# Reading a nanobody's interface with YjcQ

The starting design is a 118-residue nanobody modelled against the YjcQ protein from Veillonellaceae. Every structure and outcome here comes from computation, not experiment.

Target sequence: MAKDDYHVIVYYLLSYLYYCLKHGIRPESKYLSLAEYPVKINEEYLAFIYTELLRKGFIAGVICGTVSVLGKGAVPVIKSYENTQITADGIEYLEHNGTMAKVWKAIQESGGLMLQLINAFQ

Starting design: EVQLVESGGGVVQPGGSLRLSCAASGFTIGIYIMYWYRQAAGIERELIATIYGSGGTDYVDSVKGRFTISRDNSENTMYLQMNSLRAEDTGLYYCARPDSHDPADDYWGQGTLVTVSS

Folding the sequences together gives this model.
Amino acid sequence: MAKDDYHVIVYYLLSYLYYCLKHGIRPESKYLSLAEYPVKINEEYLAFIYTELLRKGFIAGVICGTVSVLGKGAVPVIKSYENTQITADGIEYLEHNGTMAKVWKAIQESGGLMLQLINAFQ
Amino acid sequence: EVQLVESGGGVVQPGGSLRLSCAASGFTIGIYIMYWYRQAAGIERELIATIYGSGGTDYVDSVKGRFTISRDNSENTMYLQMNSLRAEDTGLYYCARPDSHDPADDYWGQGTLVTVSS
Repeated sequence: MAKDDYHVIVYYLLSYLYYCLKHGIRPESKYLSLAEYPVKINEEYLAFIYTELLRKGFIAGVICGTVSVLGKGAVPVIKSYENTQITADGIEYLEHNGTMAKVWKAIQESGGLMLQLINAFQ
Repeated sequence: EVQLVESGGGVVQPGGSLRLSCAASGFTIGIYIMYWYRQAAGIERELIATIYGSGGTDYVDSVKGRFTISRDNSENTMYLQMNSLRAEDTGLYYCARPDSHDPADDYWGQGTLVTVSS
């Protein structure tokens, strides 16, 4: 699976947020924004992913919206990462969904920076 | 209480440089997307630069390559480095942070005046 695959990014975000929840750690914007991610992720694509996680009820707290850009119109953005957290439904999805299990297996098989990053959330 | 305070404006010759600052209080600057806007006399405010939570940046074409938005999270301050200034850059410069729920309630500073004249 590519590192910019939708499901891989979802696995990364939910894994990080669950780790933070279990350890009483406030999630850091550098991980939530994917600034520490092995590859650069397009900001509009990341905004789409966060919007989908909110709509599905897997996360809460993050604020998404739009900004008006002259000549481009409304551009989707993530306004705030403050208070971002995983929900019980997000934990259920992360731990019991077949696609998440396939993503984890793929990360283990490929190794490298992605595996190192996920293991740091242990 | 969320507050934004701009500073660093002044009079500069064409081709000159200025560095604007936006000191934030009441929130952590690195968590929010933040903006610089400018307003020339008789014209609506124009978004000119964006800094994302990731640290990524975007600019409108008229300032691309001349202006650099940045931030220092340890000082809770955002900056706009303005190089190769032109007469048409004259205006009131604002920093802004979006409100969580309603764009009409966005937070703005008071503005800092930049005058580019010979």

Residues are numbered sequentially along each chain, not by an antibody scheme. In the binder's first binding loop, CDR1, Ile31 and Ile33 form backbone-to-backbone hydrogen bonds with target Tyr81 and Lys79, respectively. Binder Tyr32 rests on target Ser80 and hydrogen-bonds to Glu82, while binder Tyr35 lies against target Val67.

In CDR2, Tyr52 and Ser54 meet Glu43 on a target helix. In CDR3, Pro98 leans on target Lys79. Each design is compared with its parent, the best design so far.

## Isoleucine 31 to serine, glycine 53 to arginine

Q: Is this design a tighter or a looser binder than the parent?

A: Far looser, by prediction, so the parent stays. Binder Ile31 lies against target Tyr81 and Glu82, and binder Gly53 grazes target Ser33 and Tyr81. The mutant cannot be placed reliably. Arginine may be too bulky for glycine's space, but the two mutations are not separated.

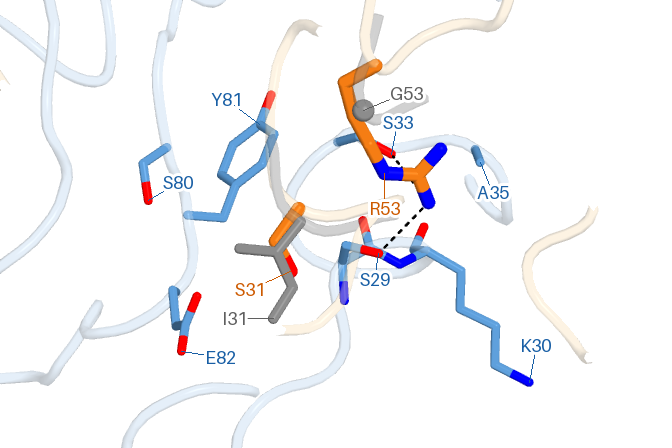
Isoleucine 31 to serine and glycine 53 to arginine near target Ser33, Tyr81 and Glu82, with old side chains gray, new ones orange and target residues blue. In every panel, a dashed line is a polar contact in that particular model; the text goes by what most predictions agree on, which may be fewer bonds.

## Glycine 30 to serine

Q: What happens to binding with glycine 30 to serine?

A: Predicted binding improves, and this design becomes the parent. Glycine only brushes Ser29 on a target helix, whereas serine hydrogen-bonds to it. A small hydroxyl group seems well matched to this polar neighbour.

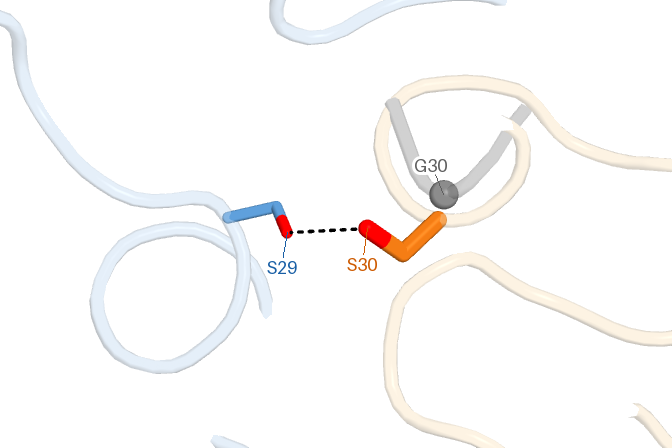
Glycine 30 to serine beside target Ser29.

## Isoleucine 31 to phenylalanine

Q: Is isoleucine 31 to phenylalanine a gain or a loss for binding?

A: A predicted gain, and it carries forward. Phenylalanine keeps isoleucine's contacts with target Tyr81 and Glu82 and also reaches Ser29, while binder Tyr32 now rests against target Glu82. The broader side chain may help CDR1 settle in this parent.

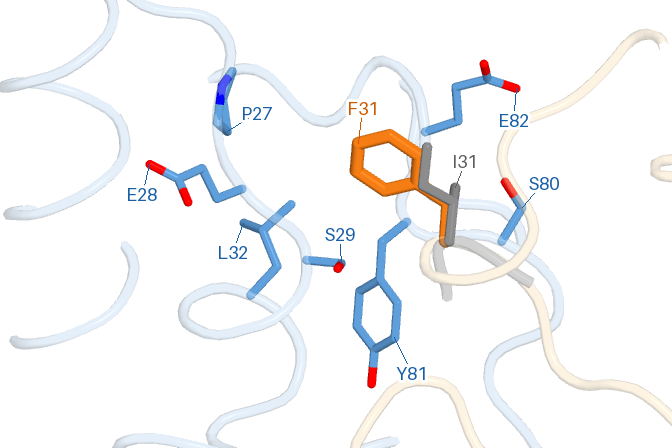
Isoleucine 31 to phenylalanine among target Ser29, Tyr81 and Glu82.

## Glycine 53 to serine, proline 98 to lysine

Q: True or false: these mutations boost affinity.

A: False; predicted affinity falls sharply, and neither is kept. In the parent, Gly53 sits close to target Ser33 and Tyr81, and Pro98 leans on target Lys79. The mutant has no dependable pose. Crowding at position 53 could be responsible, as could replacing a rigid proline with a positive charge beside the target's lysine.

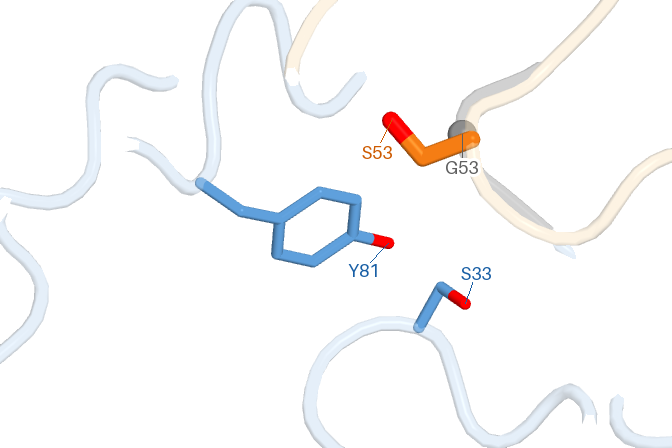
Glycine 53 to serine, laid onto the parent's pose, near target Ser33 and Tyr81.

## Isoleucine 33 to aspartate

Q: Which way does affinity move with isoleucine 33 to aspartate?

A: Steeply downward in the prediction, so Ile33 stays. Its side chain lies against Val77 and Lys79 on a target strand, and with aspartate no convincing arrangement emerges. Burying a charge against valine probably costs more than any attraction to the lysine repays.

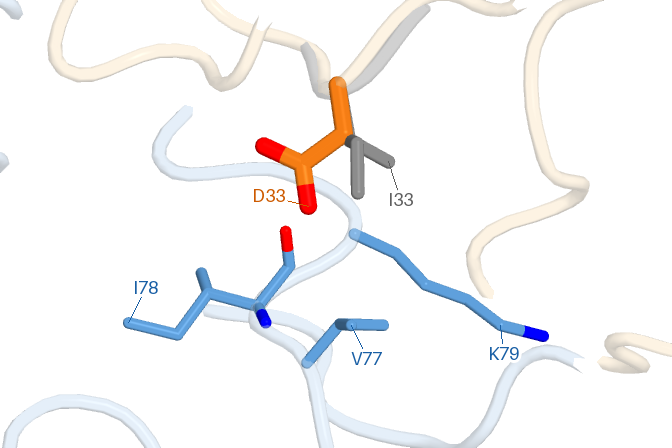
Isoleucine 33 to aspartate, laid onto the parent's pose, by target Val77, Ile78 and Lys79.

## Phenylalanine 31 to isoleucine, isoleucine 33 to arginine

Q: Does this pair make a tighter or a looser binder?

A: A much looser one, as computed, and the parent stands. The parent's contacts with target Val77, Lys79 and Tyr81 give way to an uncertain placement. Since earlier designs dock with Ile31, Arg33 is the likelier cause, suggesting that this spot suits neither charge.

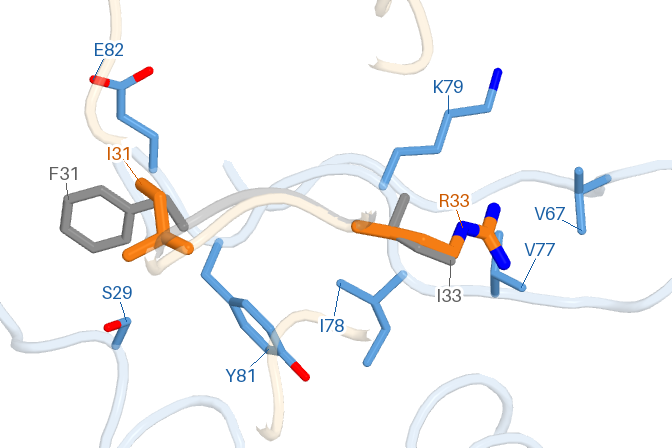
Phenylalanine 31 to isoleucine and isoleucine 33 to arginine, laid onto the parent's pose, near target Val77, Lys79 and Tyr81.

## Tyrosine 52 to asparagine

Q: What happens to binding when the binder carries tyrosine 52 to asparagine?

A: It is expected to stay about level, so the parent is unchanged. Tyrosine's packing against target Glu43 gives way to a hydrogen bond. Elsewhere, binder Leu47 meets target Val69, and binder Asp58 forms a salt bridge with target Lys72. These additions may simply offset the lost ring.

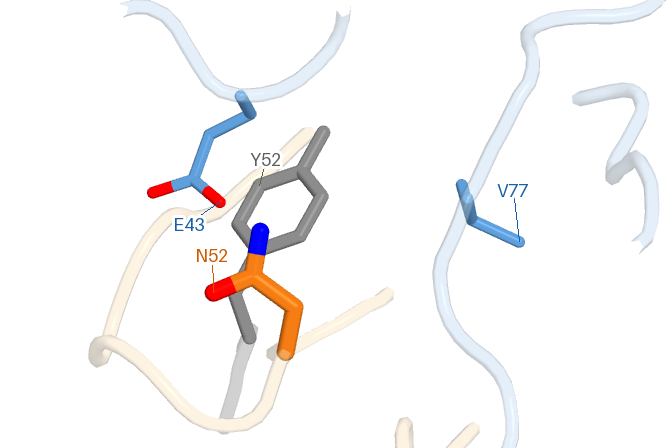
Tyrosine 52 to asparagine near target Glu43 and Val77.

## Serine 30 to glycine

Q: Would you call serine 30 to glycine a gain or a loss?

A: A loss in modelled binding, so Ser30 remains. Glycine still hydrogen-bonds to target Ser29, but through its backbone. Serine may offer a better-placed bond or a less flexible loop.

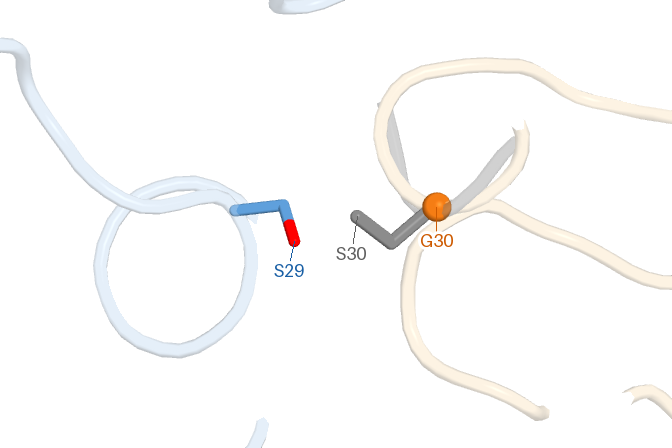
Serine 30 to glycine next to target Ser29.

## Glycine 56 to serine, serine 100 to threonine

Q: True or false: this pair raises affinity.

A: True, predicted affinity goes up, and both mutations carry forward. Binder position 56, previously without a steady contact, now touches and hydrogen-bonds to target Glu43. Where Ser100 only skims target Ile63 and Lys79, threonine sits against Ile63. A hydroxyl suits a carboxylate and an added methyl suits isoleucine, so either mutation could be responsible.

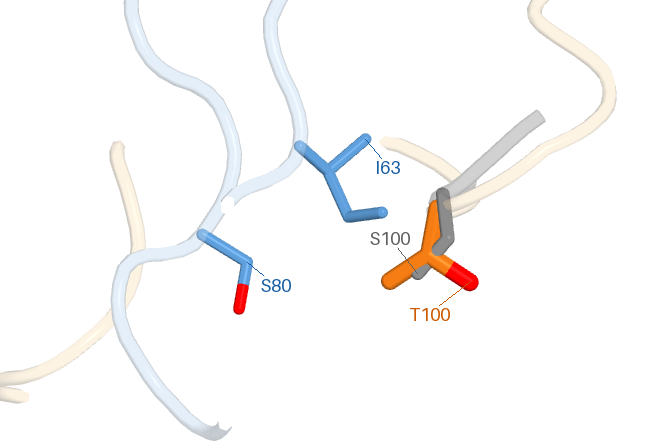
Serine 100 to threonine near target Ile63 and Ser80.

## Serine 30 to asparagine, tyrosine 32 to glutamine

Q: In which direction do these mutations move affinity?

A: Far downward, by prediction, and both are dropped. Asn30 reaches target Ser29 through a backbone hydrogen bond. Gln32 bonds to the backbone of target Lys79 but gives up tyrosine's contacts with Ser80 and Glu82, and binder Ser54 leaves target Ser33. Losing the aromatic ring and its hydroxyl is a plausible cause, though that change is not tested alone.

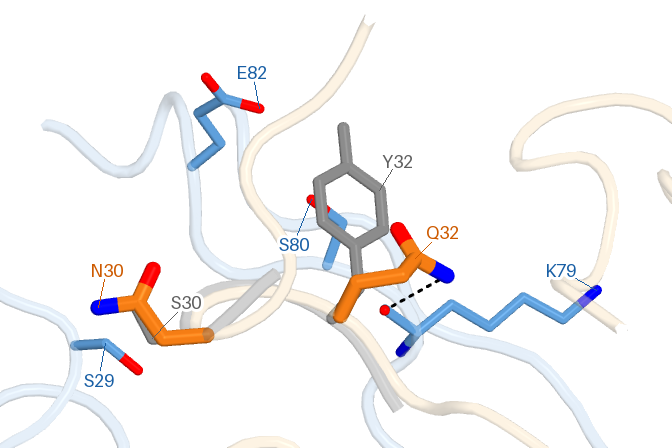
Serine 30 to asparagine and tyrosine 32 to glutamine with target Ser29, Lys79, Ser80 and Glu82.

## Threonine 100 to isoleucine

Q: Is binding tighter or looser with threonine 100 to isoleucine?

A: Neither; computed affinity roughly matches the parent's, and Thr100 stays. Both side chains rest on target Ile63, and binder Asp99 adds a backbone hydrogen bond to target Lys79 without evident benefit. Threonine may already supply the nonpolar surface this contact can use.

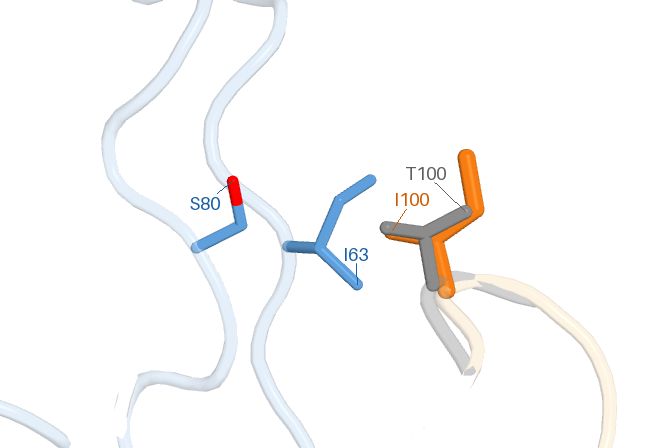
Threonine 100 to isoleucine beside target Ile63 and Ser80.

## Tyrosine 52 to arginine, aspartate 106 to asparagine

Q: What happens to binding with these two mutations?

A: It is predicted to improve, making this the new parent. Arg52 lies against target Glu43 as tyrosine does, with no salt bridge seen. Binder position 106 makes no lasting contact in either form, and binder Ser54 loses its packing against target Ser33. These contacts do not explain the gain, although a more positive binder might suit the site's glutamates.

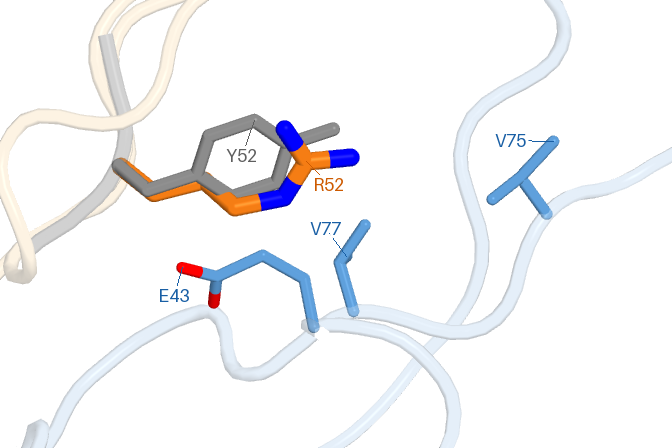
Tyrosine 52 to arginine near target Glu43, Val75 and Val77.

## Isoleucine 33 to leucine

Q: In your view, is isoleucine 33 to leucine a gain or a loss?

A: Seemingly a wash for predicted binding, so Ile33 is retained. Leucine preserves the packing against target Val77 and Lys79 and the backbone bond to Lys79. Nonpolar character appears to matter more here than the exact branching.

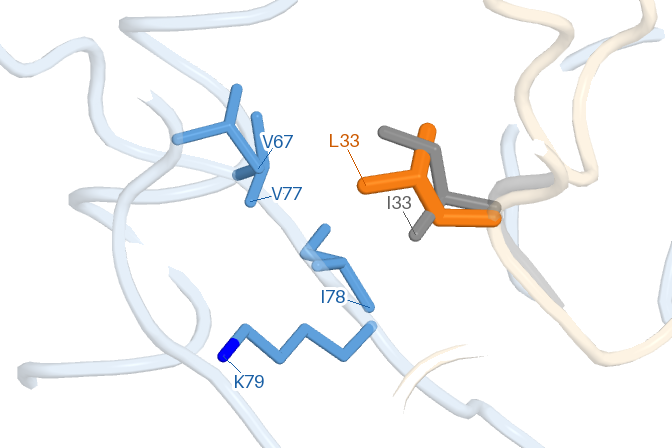
Isoleucine 33 to leucine among target Val67, Val77 and Lys79.

## Phenylalanine 31 to serine, arginine 52 to tyrosine

Q: True or false: this combination boosts affinity.

A: False; modelled affinity stays about level, and the parent holds. Ser31 keeps the backbone bond to target Tyr81 but loses the ring's packing. Tyr52 takes arginine's place against target Glu43, and binder Ser54 regains target Ser33. The changes may offset each other, or both may matter little in this parent. Either way, neither Phe31 nor Arg52 looks indispensable.

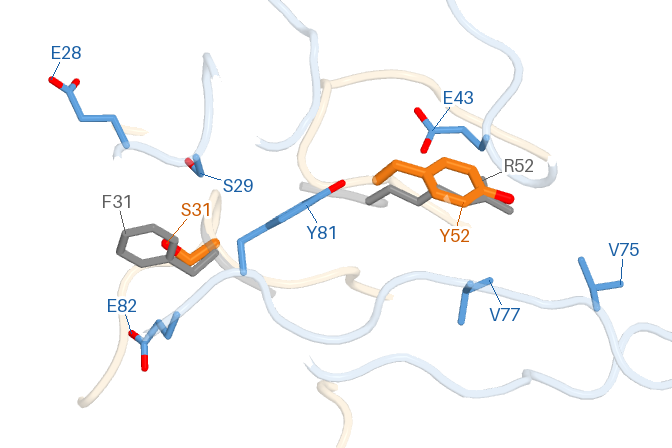
Phenylalanine 31 to serine and arginine 52 to tyrosine with target Ser29, Glu43, Tyr81 and Glu82.

## Phenylalanine 31 to leucine

Q: Where does affinity go with phenylalanine 31 to leucine?

A: Hardly anywhere in the prediction, so Phe31 stays. Leucine likewise covers target Ser29, Tyr81 and Glu82 and keeps the backbone bond. Target Ser29 loses its hydrogen bond with binder Ser30 but gains one with the backbone of binder Gly53, which may compensate.

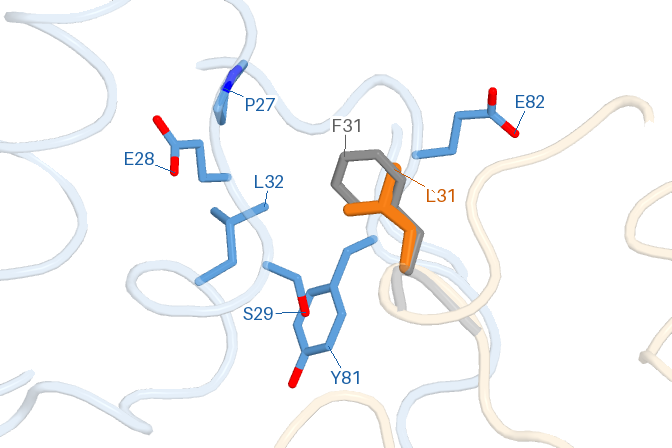
Phenylalanine 31 to leucine among target Ser29, Tyr81 and Glu82.

## Serine 54 to asparagine

Q: Does serine 54 to asparagine give a tighter or a looser binder?

A: Looser, as modelled, and Ser54 is kept. Asparagine retains the hydrogen bond to target Glu43 and adds packing against Ser33 and Ala35, so the contacts alone do not account for the loss. Touching more of the target does not guarantee a better design.

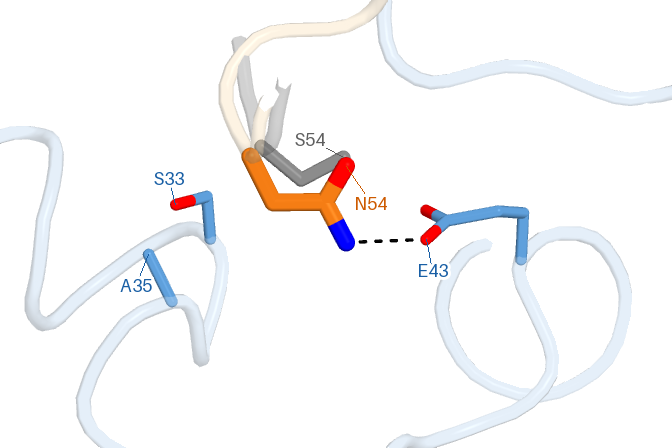
Serine 54 to asparagine near target Ser33, Ala35 and Glu43.

## The resulting design and what YjcQ wants

The best design overall: EVQLVESGGGVVQPGGSLRLSCAASGFTISFYIMYWYRQAAGIERELIATIRGSGSTDYVDSVKGRFTISRDNSENTMYLQMNSLRAEDTGLYYCARPDTHDPADNYWGQGTLVTVSS

It differs from the start by carrying Ser30, Phe31, Arg52, Ser56, Thr100 and Asn106. It is predicted to bind far better, and its interface is modelled with confidence.

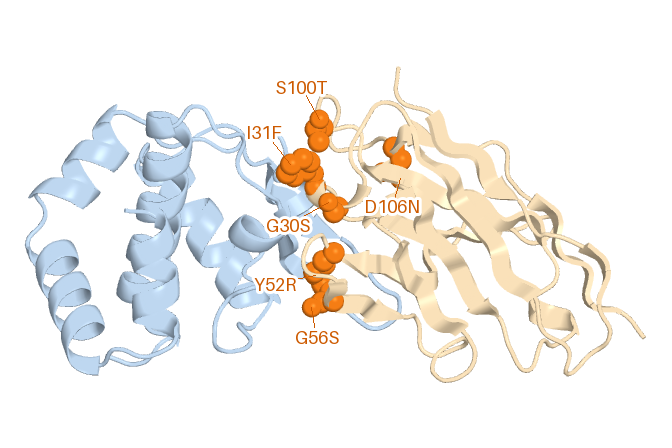
The whole final complex, with the target pale blue, the binder pale orange and side chains that differ from the start as orange spheres.

The predictions favor a CDR1 whose backbone pairs with target Lys79 and Tyr81. Binder position 33 suits nonpolar isoleucine or leucine against target Val77, with Tyr32 kept against target Ser80 and Glu82 and Ser30 facing target Ser29. Position 31 is more forgiving: phenylalanine ranks above isoleucine, leucine does about as well as phenylalanine, and serine is tolerated in one combination.

In CDR2, the favored design offers target Glu43 small hydroxyl side chains at positions 54 and 56, while position 52 accepts arginine, tyrosine or asparagine. In CDR3, it keeps Pro98 against target Lys79, and either threonine or isoleucine at 100 can meet target Ile63. The gains involving positions 56 and 100, and 52 and 106, are seen only as pairs.

The predictions argue against a charge at binder position 33, glycine at 30 and asparagine at 54. Replacing binder Tyr32, Gly53 or Pro98 also looks risky, although that evidence comes only from double mutations.